Biochemist: The target is Type-4 uracil-DNA glycosylase.

Target sequence: MERTDGIDVVECERCPALVDCRSRIVNGHGPVDADVALVGEAPGANEDREGRPFVGRSGDVLDEALGAAGIPRETVRIINCVRCRPPDNRDPHEEELANCRPYLDAEVDAVDPEALVTLGKVPAEHLLDRSVGVTDEAGEVYDARIAGAPRRVVVSVHPAATLYDPSQREALDRALERAADLAGESESGQSRLGEF

Starting nanobody sequence: QLQLVESGGGLVQAGGSLRLSCTASGSSFDMGWFRQGPGKEREFVASIFWKDGKTYYVDSVKGRFTISRDNAKNTLYLQMNSLKSEDTAVYYCAAPTLTKGIIREHWGKGTRVTVSS

Structure prediction before any mutation:
Amino acid sequence: MERTDGIDVVECERCPALVDCRSRIVNGHGPVDADVALVGEAPGANEDREGRPFVGRSGDVLDEALGAAGIPRETVRIINCVRCRPPDNRDPHEEELANCRPYLDAEVDAVDPEALVTLGKVPAEHLLDRSVGVTDEAGEVYDARIAGAPRRVVVSVHPAATLYDPSQREALDRALERAADLAGESESGQSRLGEF
Amino acid sequence: QLQLVESGGGLVQAGGSLRLSCTASGSSFDMGWFRQGPGKEREFVASIFWKDGKTYYVDSVKGRFTISRDNAKNTLYLQMNSLKSEDTAVYYCAAPTLTKGIIREHWGKGTRVTVSS
Repeated sequence: MERTDGIDVVECERCPALVDCRSRIVNGHGPVDADVALVGEAPGANEDREGRPFVGRSGDVLDEALGAAGIPRETVRIINCVRCRPPDNRDPHEEELANCRPYLDAEVDAVDPEALVTLGKVPAEHLLDRSVGVTDEAGEVYDARIAGAPRRVVVSVHPAATLYDPSQREALDRALERAADLAGESESGQSRLGEF
Repeated sequence: QLQLVESGGGLVQAGGSLRLSCTASGSSFDMGWFRQGPGKEREFVASIFWKDGKTYYVDSVKGRFTISRDNAKNTLYLQMNSLKSEDTAVYYCAAPTLTKGIIREHWGKGTRVTVSS
């Protein structure tokens, strides 16, 4: 199934600085029944203009890495911790993350993925509620309660990090390969139920 | 169709306390408090997550304000202690609803809090 209208925020003024900066709310994109969901930090300039997550240079890196991991982009749900572009692409403030968290939780509850991949430090720390060394922890899987249910969180670097340090591409690849494995385990489990 | 009705505002001396209430006419998956002081932009005050009750506060109110909710009554509360003149604002309740894949934010009309010396 392929859907792009999943869970869309059409009106929100919770974050005055973000409202003043944004051209539009950038909602999640991809199937609402995806086995893998990718969680980024916030829209950049290109995402703000186009209304879709991960469409700039970091999105190009993400597309290439997804392809290398055998994960068609159209099969994943892609969302951000905040849906509005911060001024000067700064990190979201804690209150902005909190203001937008109900929308992230509503998405995770509805999509109910096998794996959540955090793309960068901000989403990793936001979902795991602790400090995270994303380079050291890339590819690791953690159990966390998100949207009222147990979820498996795969830590990754942000794709943009590979633009400054190409060696970080291996960390991104490990995380996406791990997410694909977790989704495949779900398929194997269903096959085992049918095997006698 | 969601209506939000705030109450509990008023005039209070610095150092005093007030308790704000916000009653929702229907279900929402979250609720929060915002405020707008004279000549200022509206700012986040506090929120509480629907499933796990996790709370968030802006730094300026931490330790003084407590957000809570009564799910049976669809009512959000804000207990405000040790009030300062800087807390003078119109306080708004906000709640999103999810209908047919669309999230819409709803706002109450606000309740005025004035903190005097």

Structural biologist: The structures and the effects at their interfaces are all computed predictions, not measurements.

Biochemist: What does K51S do to the nanobody?

Structural biologist: K51 forms a salt bridge with target D109 and rests against A147 and G148. With serine, predicted affinity increases, and this design becomes the baseline. S51 contacts target I146 and A147 and hydrogen-bonds to the A147 backbone, while binder W50 gains contact with the same loop. That closer fit may outweigh the lost salt bridge here.

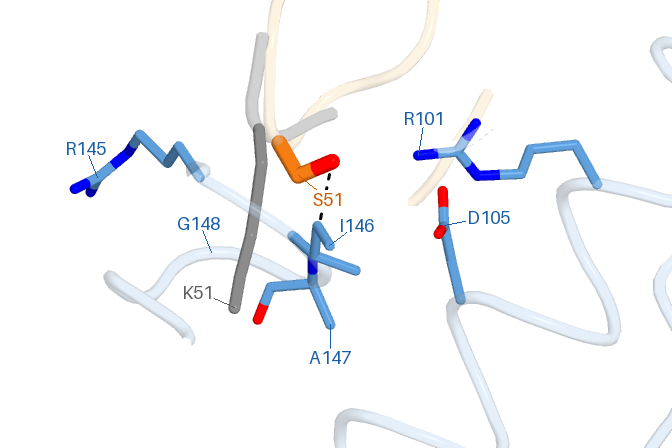
K51S near target I146, A147 and G148, with the old side chain gray, the new one orange and target residues blue. Only one of the repeated predictions is pictured each time, with dashes for its possible hydrogen bonds; the description keeps to bonds found in a majority of the models.

Biochemist: What about Y56L?

Structural biologist: Y56 lies against target E94 and A98, on a helix. Predicted affinity decreases, so tyrosine stays. Leucine keeps A98 and reaches R101 but loses E94, suggesting that the broader ring covers this surface better.

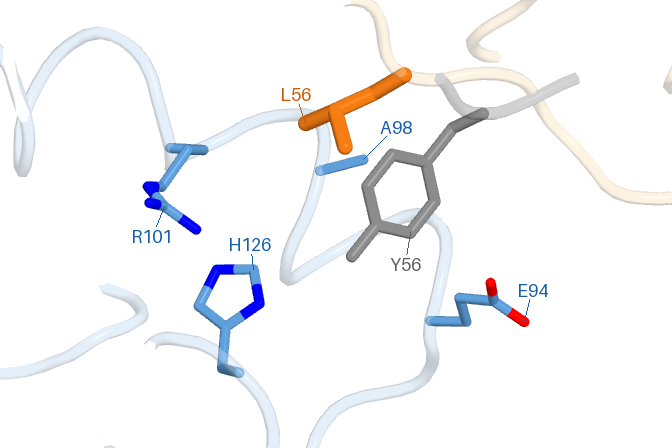
Y56L beside target E94, A98 and R101.

Biochemist: How does S51K+K100R fare?

Structural biologist: S51 holds the target's A147 backbone, while K100 has no consistent partner. Predicted affinity decreases sharply, and no reliable binding arrangement emerges. The starting design accommodates K51, which casts suspicion on K100R, though the contacts offer no explanation.

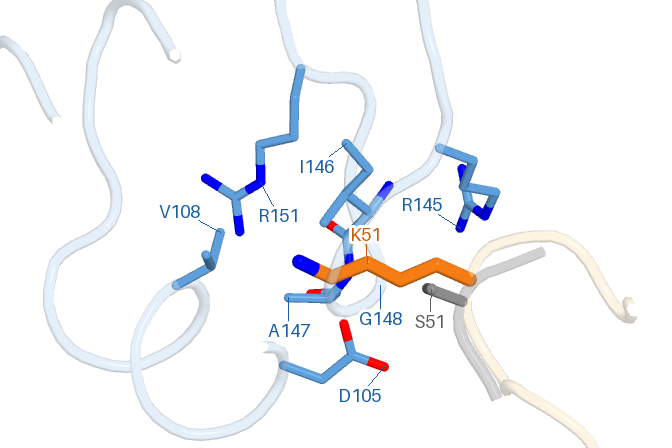
S51K, overlaid on the earlier pose, near target I146, A147 and G148.

Biochemist: And I102W?

Structural biologist: I102 sits against V10 in a target loop. The mutation brings a large decrease in predicted affinity. The nanobody cannot be placed with confidence; perhaps the bulky indole does not fit where a branched aliphatic side chain does.

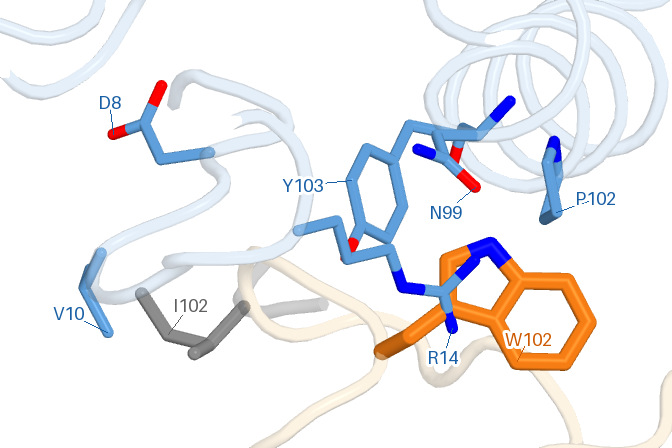
I102W, overlaid on the earlier pose, near target D8, V10 and Y103.

Biochemist: What happens with F49W+K100R?

Structural biologist: F49 touches target A98 and R101, and K100 makes no lasting contact. Predicted affinity decreases steeply, leaving the baseline unchanged. The binding position is uncertain. K100R is again a suspect, but this pair does not separate the two mutations.

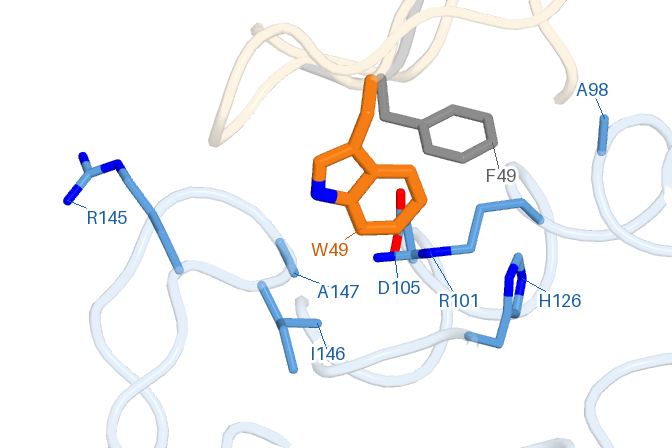
F49W, overlaid on the earlier pose, near target A98, R101 and D105.

Biochemist: What does D52Y+K54Y give?

Structural biologist: D52 grazes target R101 and R145, and K54 forms a salt bridge with target D129. There is a large decrease in predicted affinity. Y52 only brushes target R145 and G148, and Y54 finds no stable partner. The design seems to give up a charge pair without gaining useful aromatic packing.

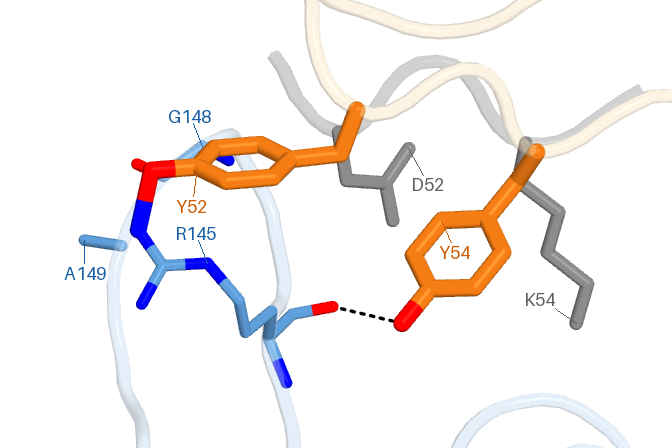
D52Y+K54Y with target R145, G148 and A149.

Biochemist: How about D30Y+S51D?

Structural biologist: D30 contacts target P102 and the similarly charged D105; S51 touches target I146 and A147. Predicted affinity decreases greatly, with no dependable pose. Tyrosine might crowd the helix, or aspartate might be repelled by target D109, but neither effect is isolated.

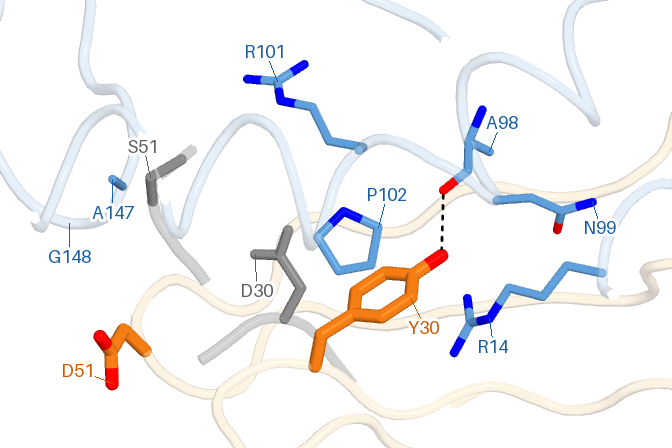
D30Y+S51D with target P102, A147 and G148.

Biochemist: And F49W+W50L?

Structural biologist: F49 rests on target A98 and R101, and W50 on target A147 and G148. Predicted affinity increases, so both mutations join K51S in the baseline. W49 spans target P102, D105, A106 and A147, while L50 has no regular contact. Binder F29 also gains contact with target P102 and A106. The larger ring plausibly helps by bridging helix and loop, although the gain belongs to the pair.

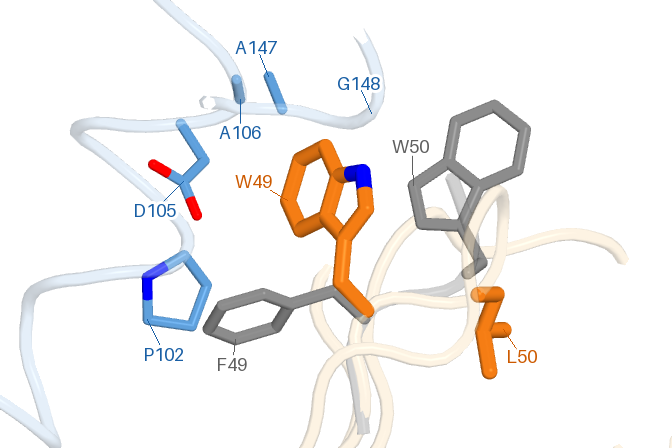
F49W+W50L near target P102, D105, A106 and A147.

Biochemist: What does the binder mutation I103Y do?

Structural biologist: I103 nestles against target I7, V9 and Y103, and its backbone hydrogen-bonds to those of D8 and V10. Predicted affinity decreases sharply. No trustworthy pose remains; a longer, rigid ring may overfill this hydrophobic patch and disturb the backbone pairing.

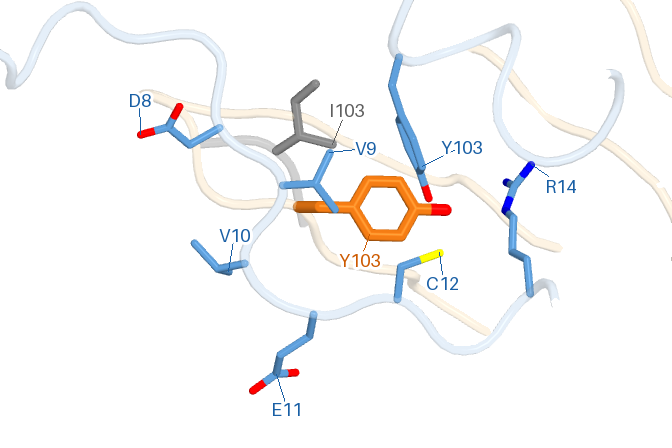
Binder I103Y, overlaid on the earlier pose, near target D8, V9, V10 and Y103.

Biochemist: What comes of F29I+S51K?

Structural biologist: F29 lies on target P102 and A106, while S51 now only skims target A147 and G148. This pair increases predicted affinity and becomes the baseline. I29 touches the same helix lightly, and K51 regains the salt bridge to target D109. With serine's earlier hydrogen bond absent, that bridge may now be the better option, though F29I could also contribute.

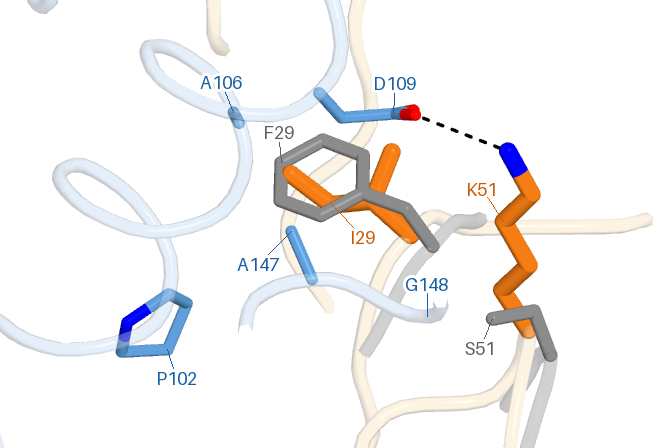
F29I+S51K with target P102, A106 and D109.

Biochemist: How does G101Q+I102N compare?

Structural biologist: G101 makes backbone hydrogen bonds with target I7 and D8, and I102 covers target V10. Predicted affinity decreases substantially, and the binding arrangement is unresolved. Glycine's flexibility may permit the backbone pairing, and polar asparagine is probably a poor partner for valine; either change could be responsible.

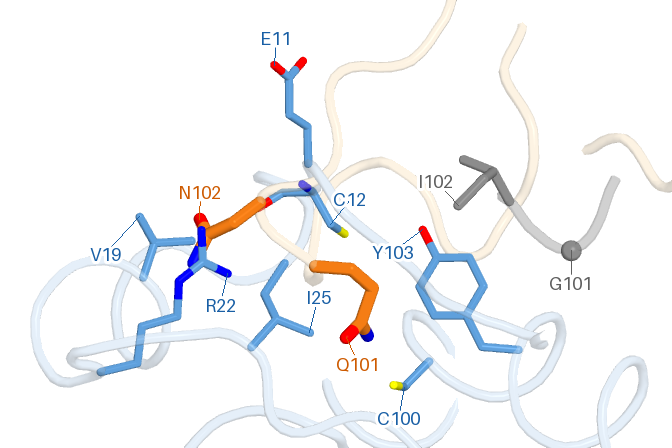
G101Q+I102N, overlaid on the earlier pose, with target E11, C12 and Y103.

Biochemist: What about E105Q?

Structural biologist: E105 forms a salt bridge with target R14 and a hydrogen bond with target Y103. The decrease in predicted affinity is large. Glutamine still touches and hydrogen-bonds to R14, but the salt bridge and the Y103 bond are gone. Since the side chains are similar in size, the negative charge probably matters.

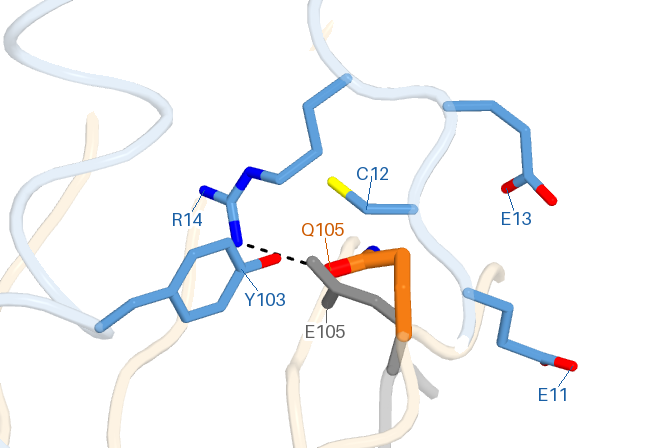
E105Q beside target R14 and Y103.

Biochemist: And D30E+I103V?

Structural biologist: D30 touches target P102; I103 contacts target V9 and Y103 and pairs with the D8 backbone. Predicted affinity decreases markedly. Both replacements keep those contacts, and E30 adds a salt bridge to target R14. However, binder G101 loses its hydrogen bond to target I7, and binder E105 its bond to target Y103. Those losses may outweigh the new bridge.

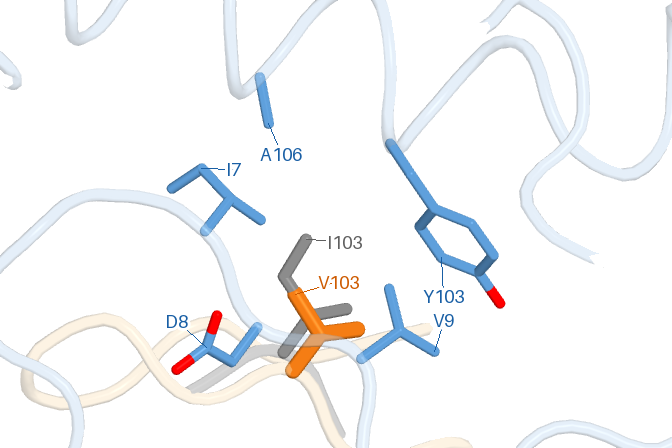
I103V near target D8, V9 and Y103.

Biochemist: What happens with K54H+A94E?

Structural biologist: K54 now sits near the positive target R101, and A94 just reaches target R14. Predicted affinity decreases by a wide margin. H54 has no steady partner, while binder E94 and D30 both form salt bridges with R14. Binder W49 loses target A147, and binder E41 approaches the like-charged target D20. These shifts, or the cost of partly burying glutamate, might explain the result.

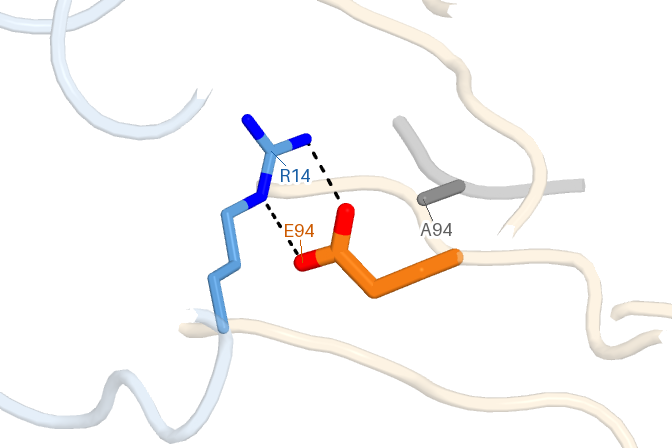
A94E beside target R14.

Biochemist: How does K51D+G101H fare?

Structural biologist: K51 pairs with target D109, and G101 with the backbone of target I7 and D8. Predicted affinity decreases steeply, without a reliable pose. Aspartate could repel D109, and histidine could distort the backbone pairing, but their contributions cannot be separated.

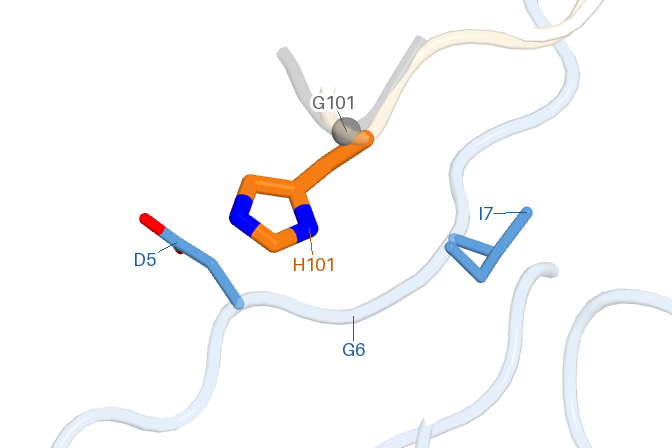
G101H with target D5, G6 and I7.

Biochemist: What does D30M+P96W give?

Structural biologist: D30 rests on target P102, and P96 brushes target R14, P102 and Y103. Predicted affinity decreases greatly. M30 keeps P102, and W96 still only grazes R14 and Y103, while binder F44 loses its packing and backbone hydrogen bond with target E95. Replacing proline may alter the binding loop, but the local contacts do not settle the cause.

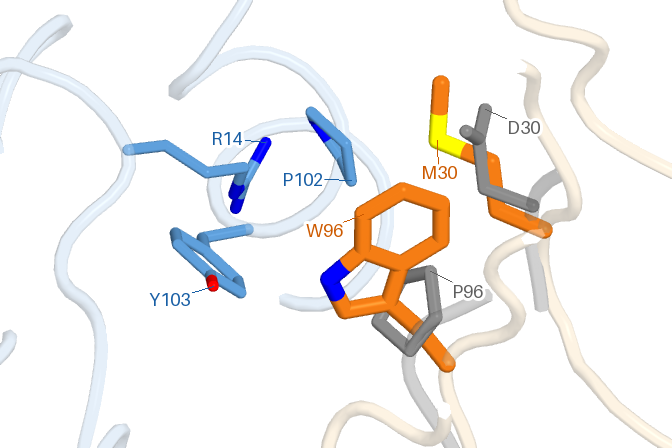
D30M+P96W near target R14, P102 and Y103.

Biochemist: Which design ranks best overall?

Structural biologist: The one carrying F29I+F49W+W50L, with position 51 back at its starting lysine. Its predicted affinity shows a large increase over the start, and its interface is modelled confidently.

Its sequence is: QLQLVESGGGLVQAGGSLRLSCTASGSSIDMGWFRQGPGKEREFVASIWLKDGKTYYVDSVKGRFTISRDNAKNTLYLQMNSLKSEDTAVYYCAAPTLTKGIIREHWGKGTRVTVSS

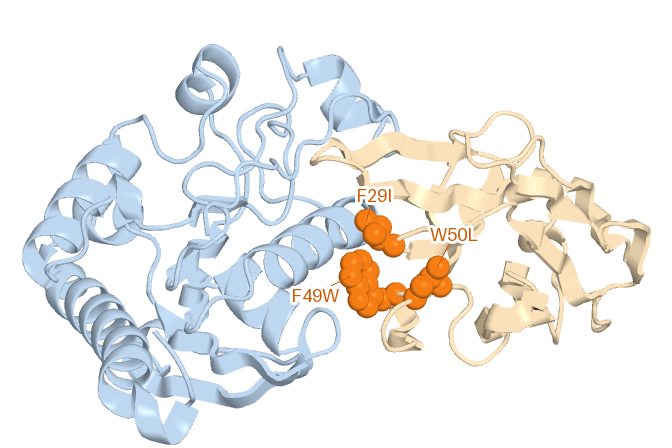
The whole final complex, with the target pale blue, the binder pale orange and side chains differing from the start as orange spheres.

Biochemist: So what does this target want from a binder?

Structural biologist: The predictions favor backbone pairing with target I7 and D8, supported by binder glycine at 101 and isoleucines at 102 and 103, which cover target V10, V9 and Y103. They also favor glutamate at binder 105, facing target R14 and Y103.

Along the target helix from P102 to D109, they favor tryptophan at binder 49, together with leucine at 50. Position 51 appears to depend on its surroundings: serine is preferred in the starting design, while the best design has lysine reaching target D109, alongside binder I29. Tyrosine is preferred to leucine at binder 56.

The predictions argue against large aromatics at binder 102 or 103 and against neutralizing E105. Designs replacing binder D30, K54, K100 or G101 also fare poorly, though always with a second mutation. Extra salt bridges to target R14 bring no net predicted gain in designs that lose contacts elsewhere.